The target is a truncated transcription regulator from Lactococcus garvieae.

Target sequence: MINEVMTMGILLNNYQHQLKSLTASELSAFTLMDNQPELILSMNLTSLAQKLCSSNSTLIRLCQKLGFAGFSDFKSEVKRIIEQTKYLSHSSLFESYRFFFNEILPNINRDKLNILRKK

Starting minibinder sequence: PKEDVEYFMNGLKSDDSIKRRMSIRPLAVLGYEDEEAYREFRDYIEKNYPELLESFENIVDAL

A model of the two together, with the target as the first chain:
């Protein structure tokens, strides 16, 4: 089994530029999956949604916003990425987190405010 | 290393809970490599965000 630390941040490193369109719920599920990406490989959609305190529809929409037709396609690509990338260097990992904090989180907070005001 | 410590400690001090939670892994990696930094991170987490302490320690122990 691949060490959790060796794969942490692998999704952020590969998909950070696709995260701007995510809702807060979708982003939360994404970051929880990125803490332990191996769960994506070992769990079906419903079990993973329950593990992440999310829903099937949230995970399906997340996969589609990342560019996948559905969860099965996403799982296959995550498997490829994990197998190709044994672990991230510390500098690459930290750069991905810096990008997320500087470019993604501020946009999500703005979207939350916009959603509330549109009601 | 010093710049990363400062950056992610500021993330842990953020008023945004997602940013605080996301800072735990980088800080765990940094604390694994520097015992003095580890103690500083652990003490801060335990005092201010004790709900994140188990996650922090689990990551450090897995390294």
């Amino acid at each position: 089994m691949i060490n959790e630390v060796m794969t942490m941040g692998i999704l952020l490193n590969n998909y950070q530029h696709q995260l701007k369109s995510l809702t807060a719920s979708e982003l939360s599920a994404f970051t929880l999956m990125d803490n332990q990406p191996e769960l994506i490989l070992s769990m079906n959609l419903t079990s993973l949604a329950q593990k992440l305190c999310s829903s099937n529809s949230t995970l399906i929409r997340l996969c589609q916003k990342l560019g996948f037709a559905g969860f099965s396609d996403f799982k296959s690509e995550v498997k490829r990425i994990i197998e190709q990338t044994k672990y991230l260097s510390h500098s690459s990992l930290f750069e991905s987190y810096r990008f997320f904090f500087n470019e993604i989180l501020p946009n999500i907070n703005r979207d939350k405010l916009n959603i509330l005001r549109k009601k | 290393p010093k710049e990363d410590v400062e950056y992610f400690m500021n993330g842990l001090k953020s008023d945004d809970s997602i940013k605080r939670r996301m800072s735990i892994r980088p800080l765990a990696v940094l604390g694994y490599e520097d015992e003095e930094a580890y103690r500083e991170f652990r003490d801060y987490i335990e005092k201010n965000y004790p709900e994140l302490l188990e996650s922090f320690e689990n990551i450090v122990d897995a390294l």

All structures and effects on binding described here are computed predictions, not laboratory measurements.

The first variant, D16Q, outperforms the starting design in silico. The binder's loop residue Asp16 hydrogen-bonds to target Asn109, whereas Gln16 only grazes Asn109 and Leu105. Elsewhere, binder Arg25 leaves target Asn35 to bond with the backbone of Met8 and rest against Leu93, and binder Ile59 meets target Val5. The gain may owe more to these shifts than to the glutamine's own contacts. This variant becomes the template, the best design so far, on which further substitutions are made.

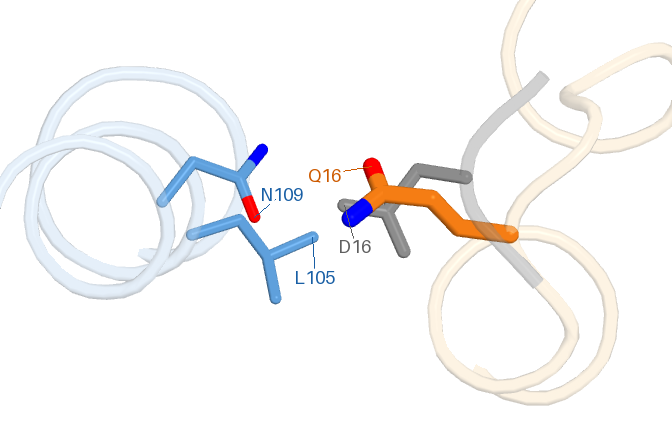
D16Q, with the old side chain in gray, the new one in orange, and target Leu105 and Asn109 in blue. Only one of the repeated predictions is pictured each time, with dashes for its possible hydrogen bonds; the description keeps to bonds found in a majority of the models.

D4S+S23D brings a large predicted loss. In the template, Asp4 of helix 1 lies against target Phe94 and forms a salt bridge with Arg98, while Ser23 of helix 2 brushes target Phe101. The variant cannot be placed reliably on the target. Either losing the salt bridge or putting a charge beside an aromatic ring could be responsible.

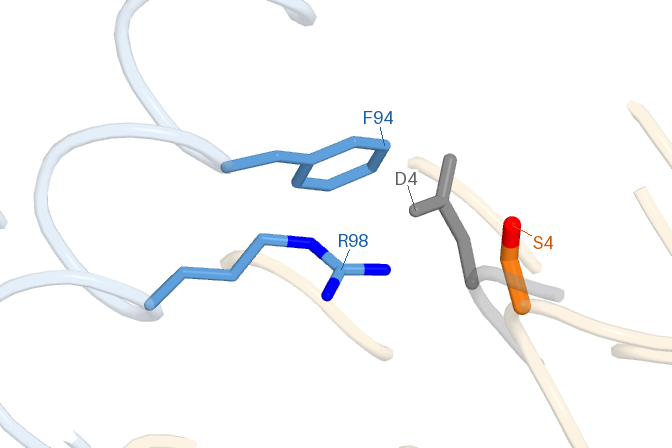
D4S near target Phe94 and Arg98, with the variant superimposed on the template's pose.

With S23P, computed binding falls steeply, and the binding mode is again uncertain. Binder Ser23 has very little contact with target Phe101 to lose, so a likelier cause is that proline, lacking a backbone amide hydrogen, disturbs helix 2.

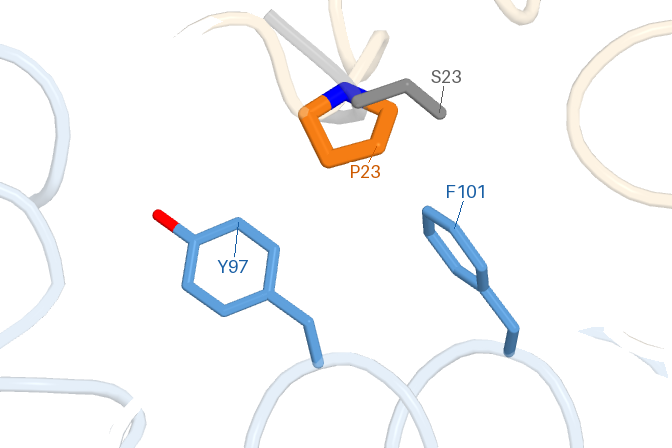
S23P near target Tyr97 and Phe101, overlaid on the template's pose.

Y7H+R21Q is a much poorer predicted binder. In helix 1, His7 keeps the tyrosine's packing against target Arg98 and Phe101 but not its hydrogen bond to Asn102. In helix 2, Gln21 gives up the arginine's bond to target Thr31 and its contact with Leu32. Both replacements may be too short to reach these partners, although their effects cannot be separated.

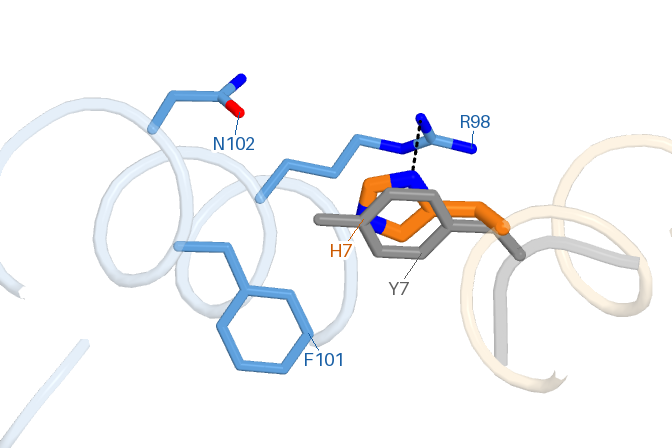
Y7H with target Arg98, Phe101 and Asn102.

I59V is expected to help. This helix 4 position touches target Val5 and Met8 with either side chain, and binder Arg25 gains contact with target Tyr97. A slightly smaller hydrophobic residue may let the neighbouring surfaces settle together, though the contacts give no firm explanation. The template now carries D16Q+I59V.

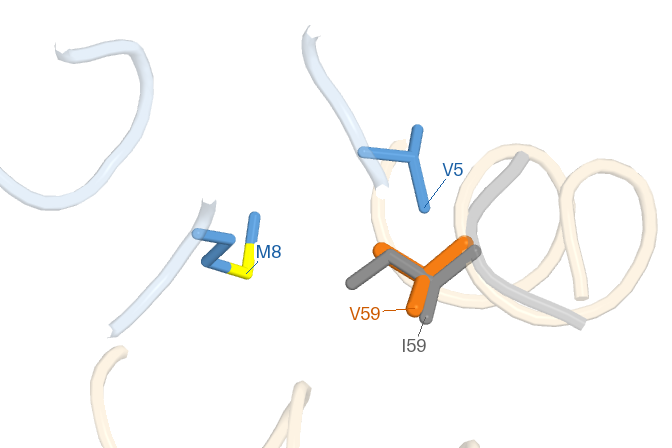
I59V beside target Val5 and Met8.

I18G underperforms the new template by a wide margin in silico. Ile18, in helix 2, sits against target Thr31 and Leu105, while glycine makes no lasting contact. Binder Arg21 also loses its bond to target Thr31, and binder Arg25 its contact with target Tyr97. Glycine probably both removes useful hydrophobic surface and loosens the helix.

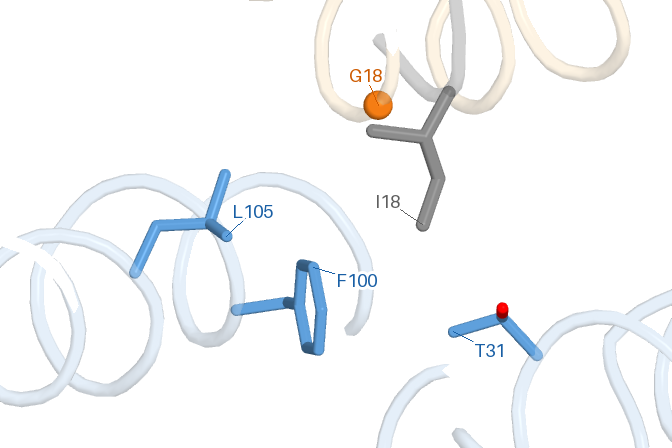
I18G with target Thr31, Phe100 and Leu105.

For D4Y, the predicted loss is large. The binder's new tyrosine lies against target Phe94 and Arg98 and hydrogen-bonds to Glu95, but it cannot form the salt bridge. Binder Arg25 also parts from target Tyr97. Extra packing and a neutral hydrogen bond appear to be a poor exchange for a charge pair.

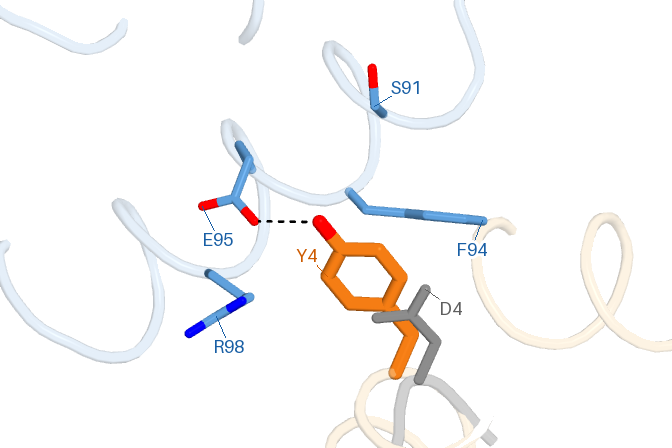
D4Y among target Ser91, Phe94, Glu95 and Arg98.

Computed binding goes down sharply with D4F+P26A. Binder Phe4 touches target Phe94 and Glu95, with no bridge to Arg98, while Ala26 in helix 2 retains the proline's contacts with target Phe94 and Tyr97. Binder Arg25 abandons target Met8, Leu93 and Tyr97 for Asn35, and binder Val29 picks up the first two. The result fits a need for an acid at position 4, but P26A may contribute.

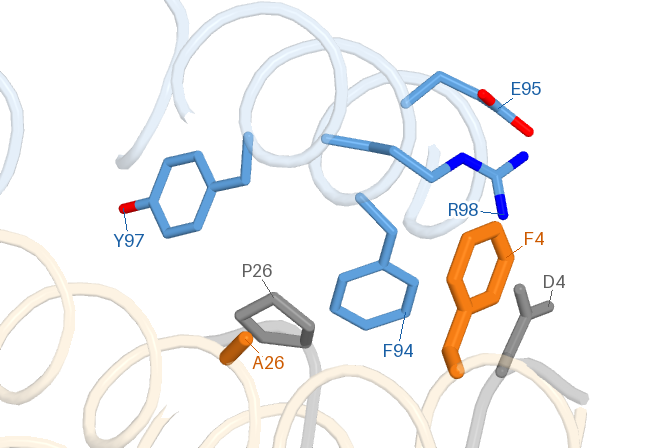
D4F+P26A with target Phe94, Glu95, Tyr97 and Arg98.

R25F is expected to hurt binding severely. The template's Arg25, in helix 2, runs along target Met8, Leu93 and Tyr97 and hydrogen-bonds to the Met8 backbone. With phenylalanine, no dependable arrangement of the complex emerges. A rigid ring with no hydrogen-bond donor presumably cannot replace a flexible chain that both packs and bonds.

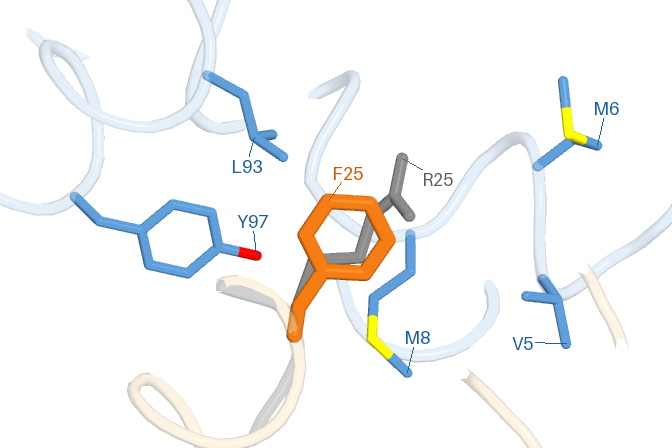
R25F overlaid on the template's pose, near target Val5, Met6, Met8, Leu93 and Tyr97.

Y7I+K19L falls far short of the template in silico. Binder Ile7 keeps target Phe101 but loses Arg98 and the bond to Asn102. In helix 2, Lys19 spans target Phe101 and Leu105, whereas Leu19 reaches only Leu105. Target His90 also loses its bond to binder Glu33 and meets binder Leu63 instead. Greater hydrophobicity seems not to compensate for the pair's reduced reach.

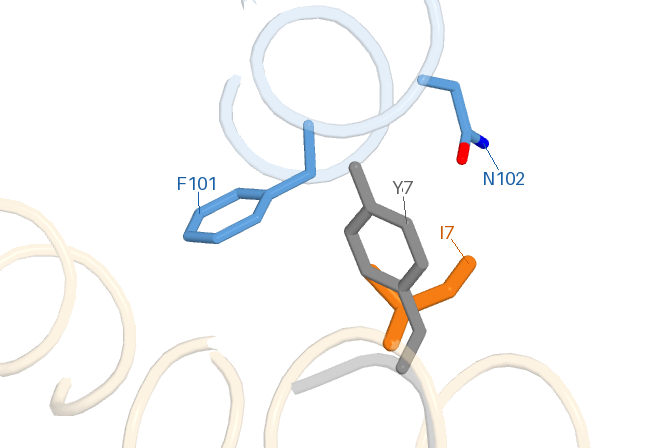
Y7I with target Phe101 and Asn102, the template binder superimposed on the variant's pose.

Y7K gives a far poorer predicted binder, with no trustworthy placement on the target. Lysine removes the binder ring that covers target Arg98 and Phe101, and would bring a positive charge close to that arginine. Along with the histidine and isoleucine variants, this suggests that both the ring and the hydroxyl of binder Tyr7 matter.

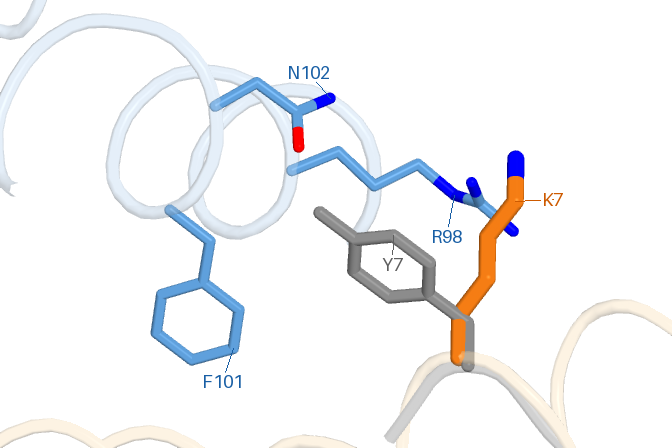
Y7K overlaid on the template's pose, beside target Arg98, Phe101 and Asn102.

R25E causes a large drop in computed binding. Binder Glu25 still touches target Met8 and Tyr97, but loses Leu93 and the backbone hydrogen bond. New packing of binder Ile18 on target Leu116, and of binder Glu33 on target His90, does not make up for it. Like phenylalanine, a charged glutamate cannot donate to a backbone carbonyl, which may explain both results.

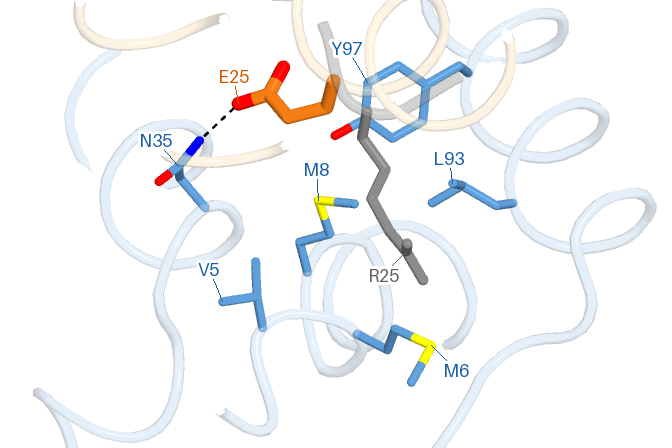
R25E with target Val5, Met6, Met8, Asn35, Leu93 and Tyr97.

K19T is expected to hurt considerably. Binder Thr19 keeps target Leu105 but not Phe101, as leucine does, and binder Tyr7 slips off target Arg98. The long aliphatic stem of lysine probably supplies packing that shorter, branched side chains cannot.

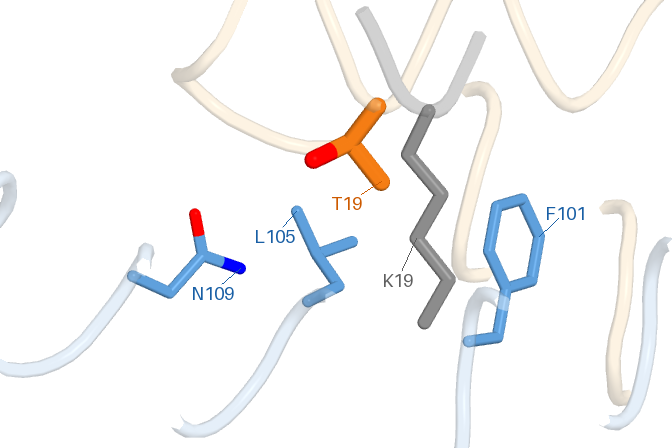
K19T near target Phe101, Leu105 and Asn109.

A62E produces a heavy predicted loss. Ala62, in helix 4, rests on target Val5, whereas glutamate only skims Val5 and Asn3. Contact between binder Arg25 and target Tyr97 also disappears. A larger, charged side chain is plausibly ill suited to this nonpolar spot.

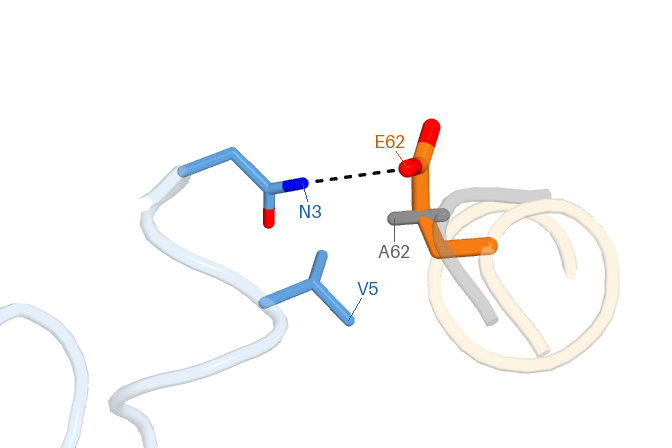
A62E beside target Asn3 and Val5.

M22V greatly underperforms in silico. At this helix 2 position, both residues touch target Thr31, Tyr97, Phe100 and Phe101, and binder Ile18 even gains target Leu116, so the contacts do not account for the loss. Valine may fill the aromatic pocket less fully than methionine, or suit the helix less well.

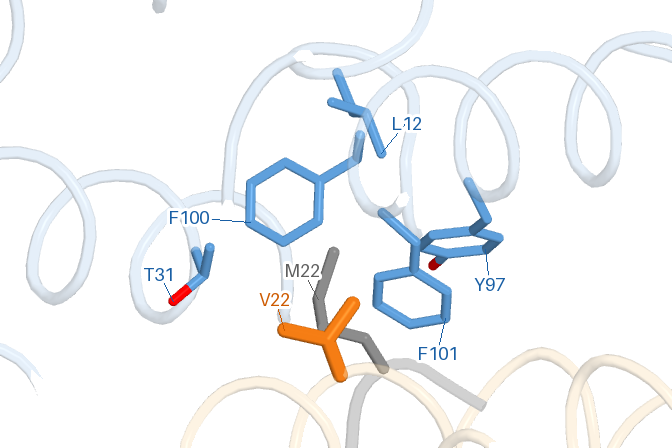
M22V among target Leu12, Thr31, Tyr97, Phe100 and Phe101.

With F8N, computed binding drops steeply, and the position of the binder becomes uncertain. Phe8, in helix 1, nestles among target Phe94, Tyr97 and Phe101 in the template. A small polar amide would probably leave these rings poorly covered.

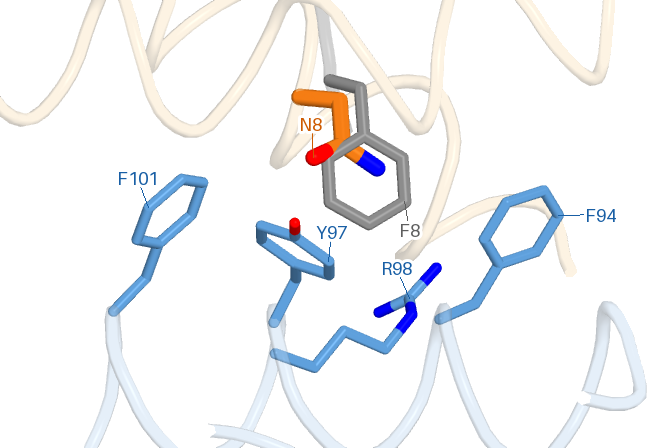
F8N overlaid on the template's pose, with target Phe94, Tyr97, Arg98 and Phe101.

V29D+Y49H yields a predicted gain. In helix 2, Asp29 preserves the valine's packing against target His90 and Phe94 and adds a hydrogen bond to His90. Binder loop position 49 has no stable contact with the target as either residue. Binder Arg25, Val59 and Leu63 all gain target Met6, while binder Ala62 leaves target Val5. The new bond is a plausible cause, but neither substitution is tested alone, and both are kept.

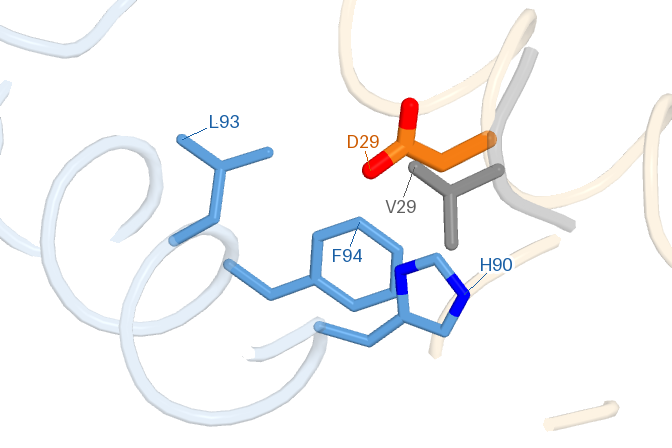
V29D with target His90, Leu93 and Phe94.

The best design overall is D16Q+V29D+Y49H+I59V, a far better predicted binder than the starting design, with a confidently modelled interface.

Final sequence: PKEDVEYFMNGLKSDQSIKRRMSIRPLADLGYEDEEAYREFRDYIEKNHPELLESFENVVDAL

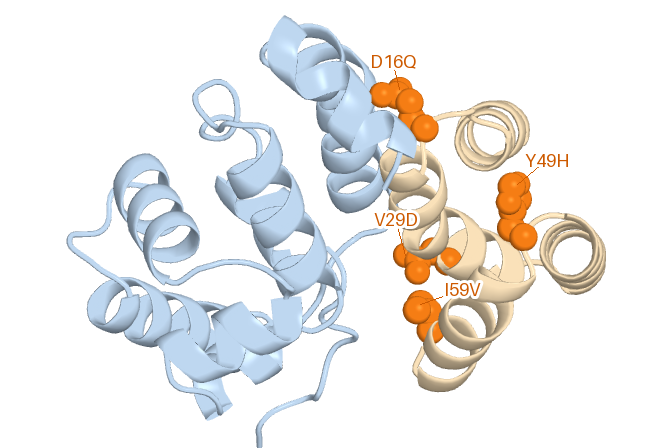
The final complex, with the target in pale blue, the binder in pale orange, and side chains that differ from the start as orange spheres.

The predictions favor a binder that covers the target's aromatic surface of Phe94, Tyr97, Phe100 and Phe101, together with nearby Leu105. On the binder, this calls for an aromatic ring at position 8, a flexible methionine at 22, a substantial hydrophobic residue at 18 and a long side chain at 19, supported by Pro26 and Leu30. Small nonpolar residues at binder positions 59 and 62 appear to suit the target's N-terminal segment.

Around this core, the favored polar pairs are binder Asp4 with target Arg98, binder Tyr7 with target Asn102, and binder Arg25 with the backbone of target Met6 and Met8. The best design also presents Asp29 and Glu33 to target His90, and a neutral Gln16 to target Arg117. The predictions argue against trading the pairs at positions 4, 7 and 25 for hydrophobic packing alone, shortening the core side chains, introducing charge at 7 or 62, and placing glycine at 18 or proline at 23 within helix 2.